The target is a DUF3806 domain-containing protein from Bordetella, possibly a single domain of it.

Target sequence: MDPKIEALSPAEQQLLDDQFAHADELVQSHTRKPLDGSHEDLVALQRLLDTKTIEPEAQYTLESLGVAFGRVFTKQFPAYHWCMVEDEFGRDPAVQYKQTSLLVFPSQMLLKRVEERTPFTVPGLYEEMRIQLDDIRNEHFPGE

The starting design is a 93-residue minibinder: QPPKAERKVKAEGNPKTKKALDRTKAQAKFYLSQLDEETREFFRDRVERLEELIEKLDSGEITEAEYKEVRKVLRELGLGNSFKVKFEGDEDQ

Modelled complex:
């Protein structure tokens, strides 16, 4: 099955907006400061995870934190944009470099790692993701 | 005839396929490099399986089912791509 990369439908955009609002509400309840898409959001997400109040199985919440994580990236790098990817593994939101095959799935970035108690930091994961994407971009799409 | 899932990757003469395998290998290695010793021991079976599959990605001796296995793990970790890969029996088009 060939993967399908599509623009977000209005309903899908609303779902992402709702997930971001959910993440924002949780962060505000702990930090009293809203998410604004700056790099400081990564620290706020880390502090929220450090409280250990989010159950490892809280899929919707962890996906929502992943959406907030991805928003920091798309604000920093406007050449990346949200899309939907449908393949043999399902239909999920992703962040795509321009119109290329270079993708990352921010809503999944935190979920599995938290569920399995894999050690990481949110700022560290963001930086490693950025480096990996830059390496792929430079190799496959030079001069961008 | 063997099942489609047992087909080997057709990397020889297919530079796009070879790049896709190299990219998938790099993503799998990136994940493994983030694990400390305690976490690697806790997930020992998965770590050993991924290391085995990384070697198959490197040699090009990976089946379609094995490639899908790696892609599923990476996708669940937010590390995906849509690079196309050719397998034995695919048409030259």
């Amino acid at each position: 099955m060939d993967p399908k990369i599509e623009a977000l439908s209005p309903a899908e955009q609303q779902l992402l907006d709702d997930q971001f609002a959910h993440a924002d509400e949780l962060v505000q309840s702990h930090t009293r400061k809203p998410l604004d898409g700056s790099h400081e959001d990564l620290v706020a997400l880390q502090r929220l995870l450090d409280t250990k109040t989010i159950e490892p199985e809280a899929q919707y919440t962890l996906e929502s934190l992943g959406v907030a994580f991805g928003r920091v990236f798309t604000k920093q790098f406007p050449a990346y944009h949200w899309c939907m990817v449908e393949d043999e593994f399902g239909r999920d939101p992703a962040v795509q470099y321009k119109q290329t095959s270079l993708l990352v799935f921010p809503s999944q970035m935190l979920l599995k790692r938290v569920e399995e108690r894999t050690p990481f930091t949110v700022p560290g994961l963001y930086e490693e993701m950025r480096i990996q994407l830059d390496d792929i971009r430079n190799e496959h799409f030079p001069g961008e | 005839q063997p099942p489609k899932a047992e087909r080997k990757v057709k990397a020889e003469g297919n530079p796009k396929t070879k790049k896709a395998l190299d990219r998938t290998k790099a993503q799998a290695k990136f994940y493994l490099s983030q694990l400390d010793e305690e976490t690697r021991e806790f997930f020992r079976d998965r770590v050993e399986r991924l290391e085995e599959l990384i070697e198959k990605l490197d040699s090009g001796e990976i089946t379609e089912a094995e490639y899908k296995e790696v892609r599923k793990v990476l996708r669940e970790l937010g590390l995906g791509n849509s690079f196309k890969v050719k397998f034995e029996g695919d048409e030259d088009q």

The site includes an acidic stretch around target Phe89 (Asp87, Glu88, Asp92), a charged helix (Lys112, Arg113, Glu116), a loop spanning Ser101 to Phe105, and a surface running from Glu128 to Phe141. The binder meets these with three helices and the segment after helix 3.

All structures and binding effects here are computed, and none come from measurements. Each variant mutates the best binder so far, called the reference, and is compared with it.

## Variant 1

Versus the reference, Phe30→Tyr + Arg71→Met is predicted to bind about equally well. Tyr30 in helix 1 rests against target Glu128 as phenylalanine does. Met71 in helix 3 gives up the salt bridge to target Glu88 but stays against Phe89, suggesting that this charge pair is dispensable. Neither mutation is kept.

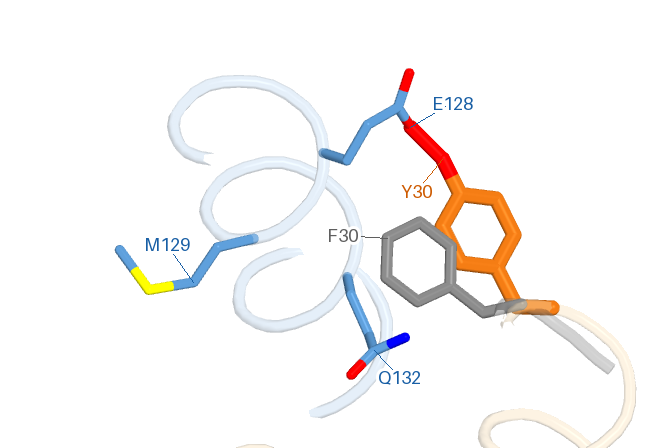
Phe30→Tyr, with the old side chain gray, the new one orange, and target Glu128, Met129 and Gln132 blue. Throughout, dashed lines are the polar contacts of just the one model drawn; the text goes by what most predictions agree on, which may be fewer bonds.

## Variant 2

After Arg71→Gly + Arg75→Asp, the binder is expected to hold the target far more loosely than the reference does, and it cannot be placed reliably. In the reference, both helix 3 arginines lie against target Phe89, and Arg75 pairs with target Asp87 and Asp92. Aspartate would probably repel those carboxylates, while glycine removes packing and may weaken the helix. The pair is dropped.

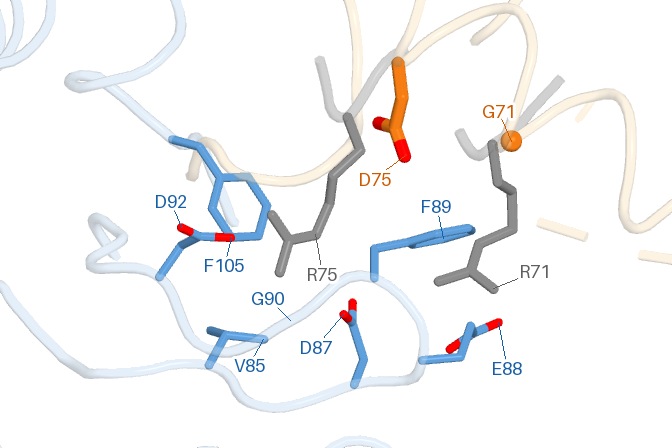
Arg71→Gly + Arg75→Asp laid onto the reference pose, near target Asp87, Glu88, Phe89 and Asp92.

## Variant 3

Lys68→Gln + Arg71→His likely makes a much looser binder and is discarded. The original helix 3 residues both contact target Glu88, but the variant yields no trustworthy complex to compare. Since methionine is tolerated at 71, losing that salt bridge seems an insufficient explanation. Histidine may fit poorly against target Phe89, or removing two positive charges may cost too much.

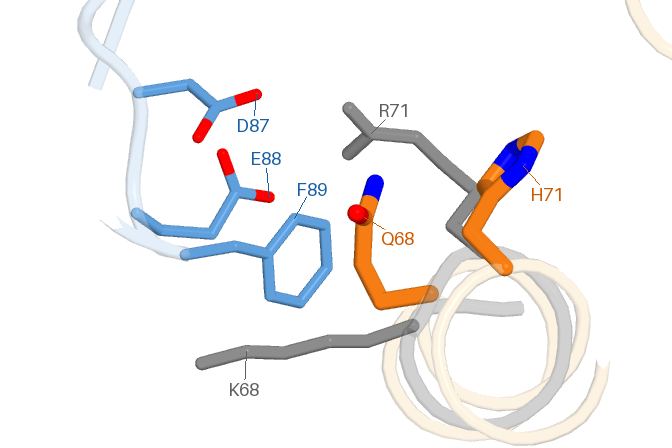
Lys68→Gln + Arg71→His laid onto the reference pose, near target Asp87, Glu88 and Phe89.

## Variant 4

Against the reference, Gln27→Leu + Lys84→Tyr shows similar predicted binding. Position 27 in helix 1 goes from grazing target Gln132 to leaning on Ile136, while position 84 in the strand loses its salt bridge to target Asp2. The gain and loss may cancel, or both may be minor. The reference stays.

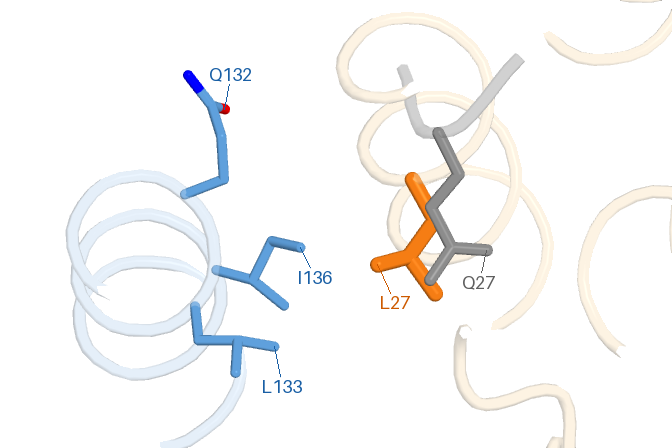
Gln27→Leu beside target Gln132, Leu133 and Ile136.

## Variant 5

After Leu79→Thr, the modelled binder holds on about as tightly as the reference. This loop leucine only brushes target Met109, Arg113 and Gln132, and threonine brushes Met109 alone, so there seems to be little packing to lose. Leucine is retained.

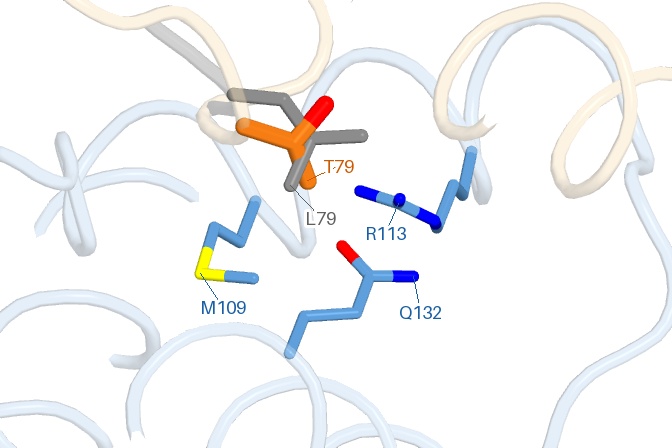
Leu79→Thr beside target Met109, Arg113 and Gln132.

## Variant 6

Asp92→Glu likely makes the binder neither tighter nor looser. Binder position 92 sits in the terminal loop, where neither acid makes lasting contact with the target, so an extra methylene presumably matters little. The mutation is set aside.

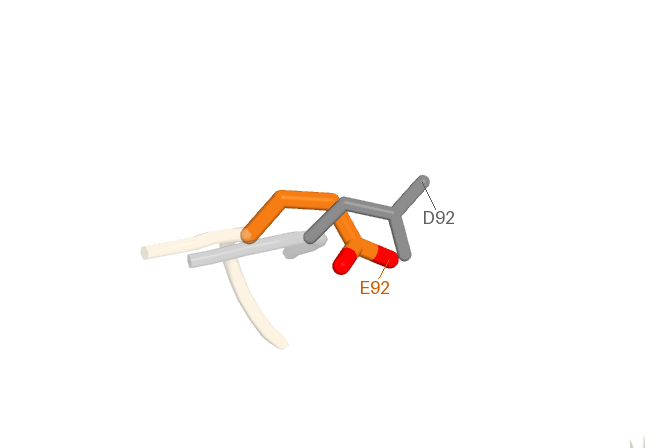
Binder Asp92→Glu, with no target residue close enough to draw.

## Variant 7

Versus the reference, Leu77→His is predicted to bind far better. At the end of helix 3, histidine preserves leucine's packing against target Lys112 and Arg113 and its backbone hydrogen bond to Arg113. It adds a hydrogen bond to target Glu116, and elsewhere binder Gln34 gains one to target Glu128. A ring that can both pack and donate a hydrogen bond plausibly suits this charged surface better than a hydrocarbon does. This variant becomes the reference.

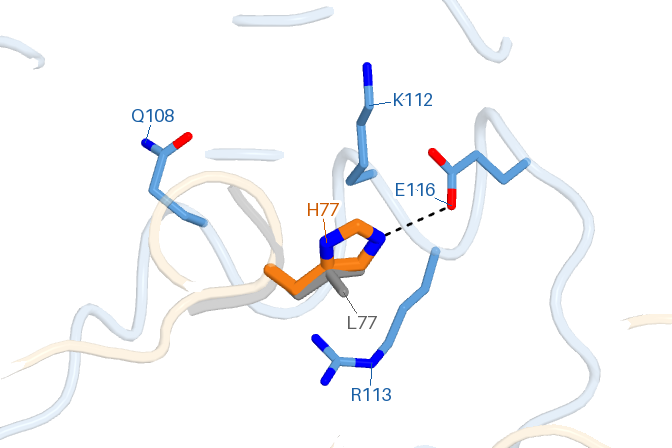
Leu77→His beside target Gln108, Lys112, Arg113 and Glu116.

## Variant 8

After His77→Trp + Ser82→Leu, the computed hold is far looser than the reference's. Trp77 reaches target Thr118 but loses the hydrogen bond to Glu116. In the loop, Leu82 extends its packing from target Ile5 to Pro3, Val85 and Leu103, while helix 1 loses hydrogen bonds to the target. Added bulk apparently fails to replace the polar contacts, though neither mutation can be blamed alone. Both are dropped.

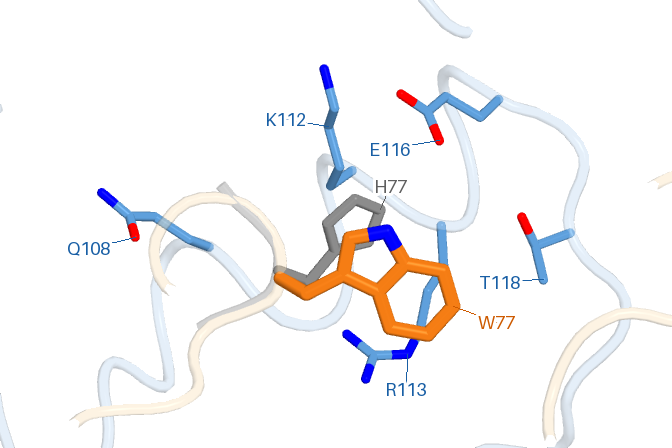
His77→Trp beside target Lys112, Arg113, Glu116 and Thr118.

## Variant 9

Tyr31→Trp + Arg46→Leu likely loosens binding greatly and is not kept. Leucine in helix 2 cannot replace the salt bridge from Arg46 to target Glu116, and it makes no persistent contact. Trp31 in helix 1 only skims target Arg113 and Glu116, much as tyrosine skims the latter. The lost charge pair is a plausible cost, but the larger ring may also contribute.

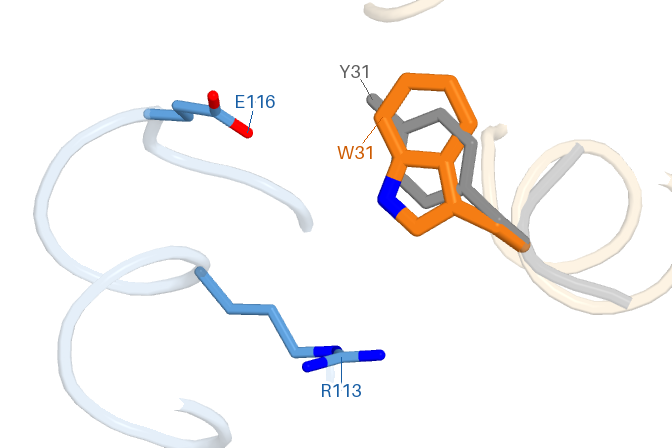
Tyr31→Trp beside target Arg113 and Glu116.

## Variant 10

Compared with the reference, Phe43→Ala + Gly78→Val is predicted to bind far worse, with no dependable bound structure. In the reference, Phe43 in helix 2 lies against target Glu116, and loop residue Gly78 forms a backbone-to-backbone hydrogen bond with target Phe105. Branched valine may obstruct that close approach, while alanine removes the aromatic surface. The reference stands.

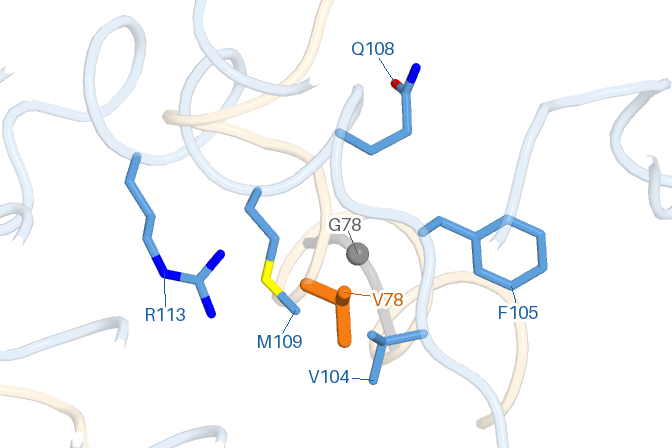
Gly78→Val laid onto the reference pose, near target Val104, Phe105, Gln108 and Met109.

## Variant 11

After Phe43→Gln + Glu76→Pro, the binder is expected to hold on far more loosely, and its placement is uncertain. The original residues touch target Glu116 and Lys112, respectively. Proline lacks a backbone amide hydrogen and could distort helix 3 just before His77 and Gly78. Loss of the Phe43 ring, shared with variant 10, is another possible cause. The pair is discarded.

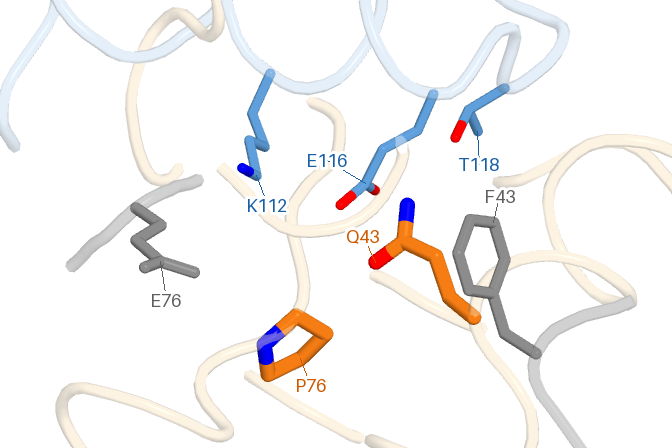
Phe43→Gln + Glu76→Pro laid onto the reference pose, near target Lys112, Glu116 and Thr118.

## Variant 12

Tyr31→Trp + Leu35→Ile likely gives a much looser binder than the reference and is dropped. Position 31 trades a faint contact with target Glu116 for one with Arg113, and loop position 35 loses its light touch on target Thr118. These contacts do not explain so large an effect. Trp31 also appears in variant 9, which casts suspicion on it without isolating it.

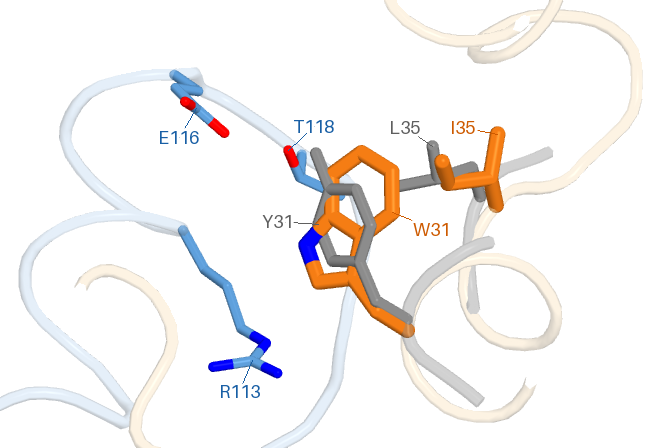
Tyr31→Trp + Leu35→Ile beside target Arg113, Glu116 and Thr118.

## Variant 13

Versus the reference, Arg23→Ile + Phe83→Gly is predicted to bind better. In helix 1, Arg23 hydrogen-bonds to target Ser101 and touches Leu102 and Ile136, whereas Ile23 nestles against target Ile136, His140 and Phe141. Binder Lys19 also gains contacts with those last two. Gly83 in the loop gives up most of phenylalanine's contact with target Ser101. A better nonpolar fit for helix 1 may explain the gain, though removing the ring could also help. Both mutations enter the reference.

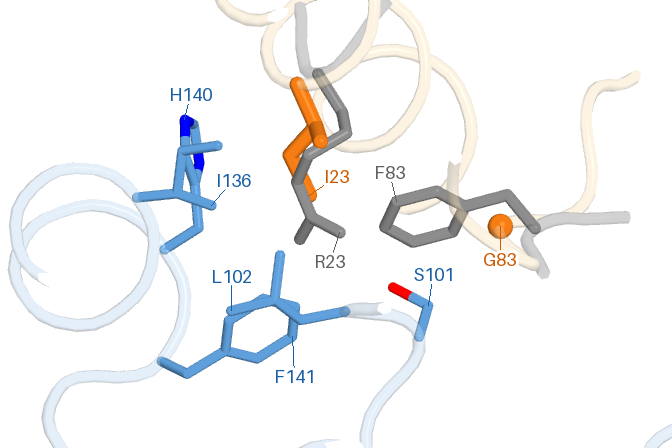
Arg23→Ile + Phe83→Gly beside target Ser101, Ile136, His140 and Phe141.

## Variant 14

After Arg75→Lys + Leu79→Tyr, the modelled hold is about as tight as the reference's. Lys75 loses a hydrogen bond to the backbone of target Gly90 but keeps the salt bridges to target Asp87 and Asp92 and the packing against Phe89 and Phe105. Tyr79 adds a hydrogen bond to target Arg113. Either long cation seems to serve at 75, unless tyrosine masks a loss. The reference is unchanged.

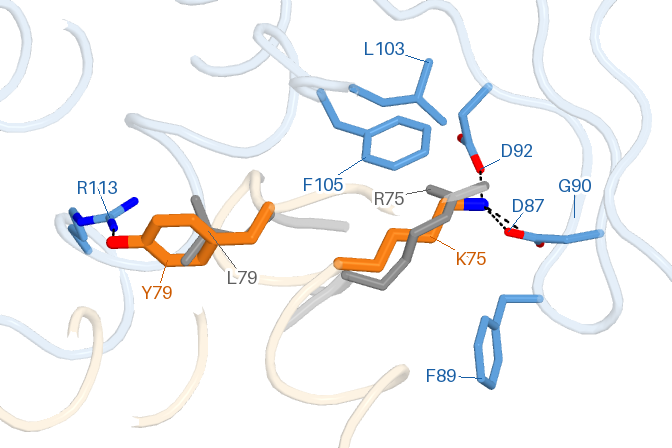
Arg75→Lys + Leu79→Tyr beside target Asp87, Phe89, Asp92, Phe105 and Arg113.

## Variant 15

Lys68→Leu + Lys72→Tyr likely leaves binding neither tighter nor looser. Like the helix 3 lysines they replace, Leu68 lies against target Glu88 and Phe89, and Tyr72 against target Phe89. These positions appear to supply packing surface more than charge. The lysines stay.

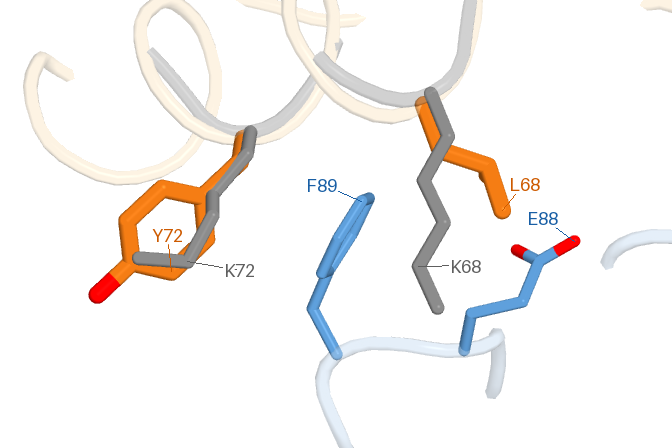
Lys68→Leu + Lys72→Tyr beside target Glu88 and Phe89.

## Variant 16

Against the reference, Phe43→Tyr is computed to bind about equally well. Either ring rests on target Glu116, and the hydroxyl finds no new partner on the target, suggesting that the shared aromatic surface does the work. Phe43 remains.

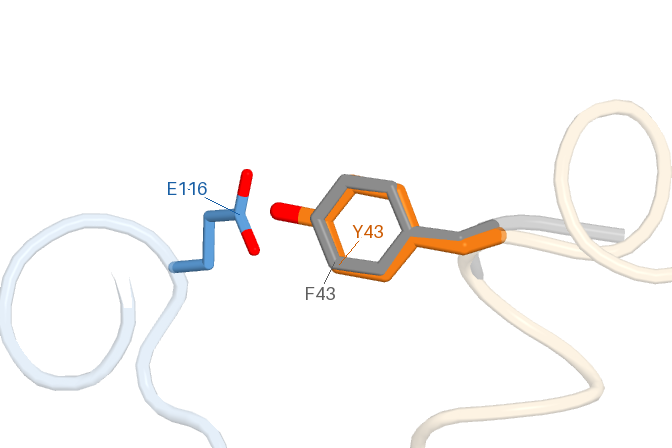
Phe43→Tyr beside target Glu116.

## Variant 17

After Gly80→Leu + Gly83→His, the binder is predicted to hold on more loosely than the reference. The loop glycines hardly contact the target, whereas Leu80 meets target Phe89 and His83 hydrogen-bonds to target Ser101. However, binder Ala26, Phe30 and Ser82 lose packing against target Ile136, Met129 and Ser101, respectively. A bulkier, less flexible loop may shift how the binder sits. Both glycines are retained.

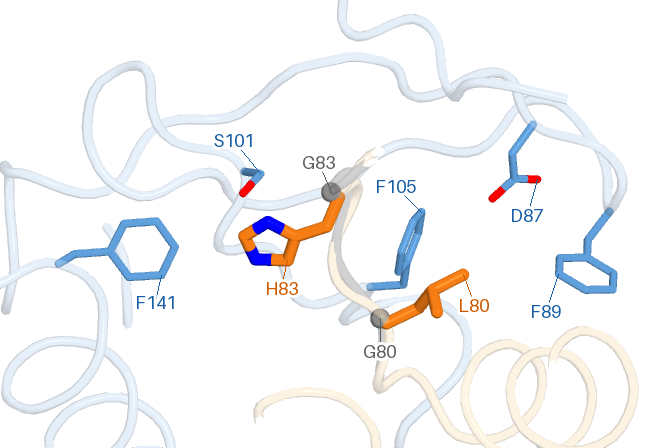
Gly80→Leu + Gly83→His beside target Phe89, Ser101 and Phe105.

## Variant 18

Lys68→Arg likely makes the binder no tighter or looser than the reference. Arginine maintains the packing against target Glu88 and Phe89 and adds a salt bridge to Glu88. Competition from water may leave that bridge worth little. The mutation is not carried forward.

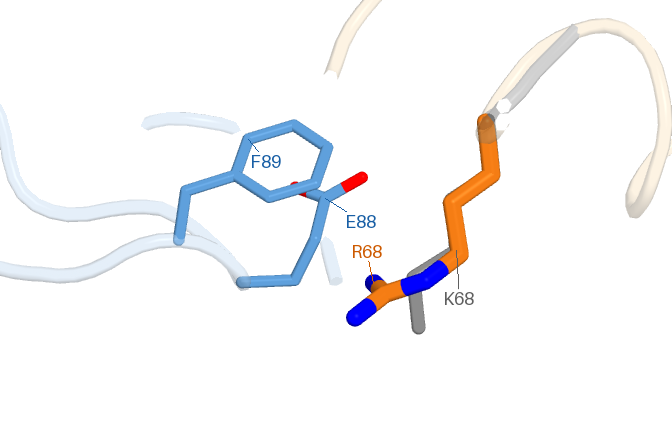
Lys68→Arg beside target Glu88 and Phe89.

## Variant 19

Versus the reference, Ala26→Tyr is expected to bind about equally well. This helix 1 position still touches target Ile136 but loses its backbone hydrogen bond to target Gln132. Among other shifts, binder Asp22 and Gly80 gain hydrogen bonds to target His140 and Leu103, respectively, perhaps compensating. Ala26 stays.

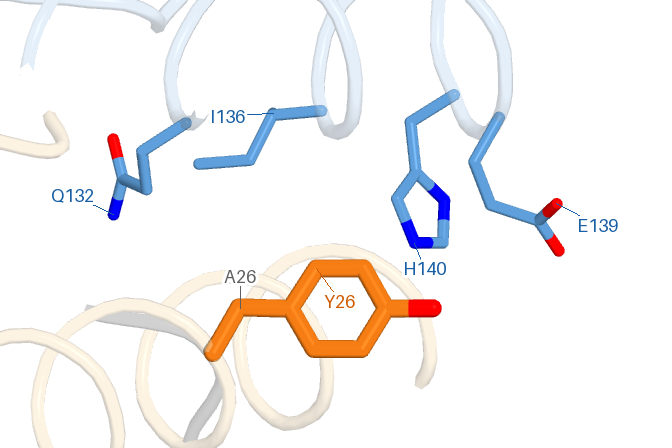
Ala26→Tyr beside target Gln132, Ile136, Glu139 and His140.

## Final design

The best design overall is variant 13, which carries Arg23→Ile + Leu77→His + Phe83→Gly. It is predicted to bind far better than the start, and its interface is modelled with confidence.

Final sequence: QPPKAERKVKAEGNPKTKKALDITKAQAKFYLSQLDEETREFFRDRVERLEELIEKLDSGEITEAEYKEVRKVLREHGLGNSGKVKFEGDEDQ

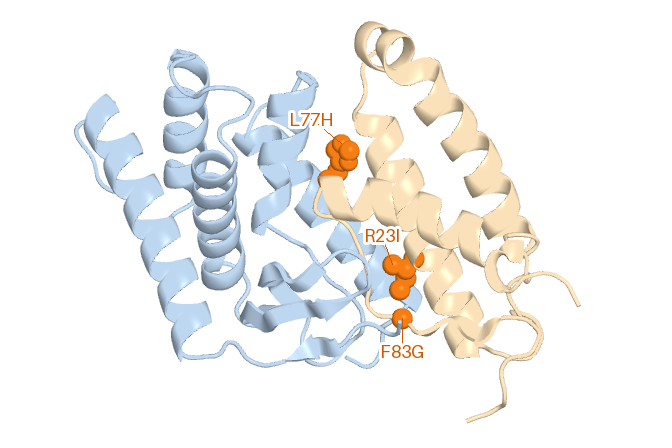
The final complex, with the target pale blue, the binder pale orange, and side chains that differ from the start as orange spheres.

## What the predictions favor

The clearest preference is for histidine at binder position 77, packing against target Lys112 and Arg113 while hydrogen-bonding to Glu116. The favored designs also meet target Glu116 with an aromatic ring at binder position 43 and an arginine at 46.

At binder position 75, the predictions favor a long cation that pairs with target Asp87 and Asp92. Binder positions 68, 71 and 72 accept some uncharged replacements that preserve packing around target Phe89, and salt bridges to target Glu88 seem optional. Nonpolar Ile23, facing target Ile136, His140 and Phe141, is favored together with binder Gly83. Glycines at 78 and 80 appear to suit the same loop, where Gly78 bonds to the backbone of target Phe105.

The changes to avoid all come from paired mutations, so individual blame is uncertain. In the binder, the predictions disfavor an acid at 75, glycine or histidine at 71, proline at 76, tryptophan at 31 or 77, loss of the ring at 43 or the charge at 46, and bulky replacements for the loop glycines.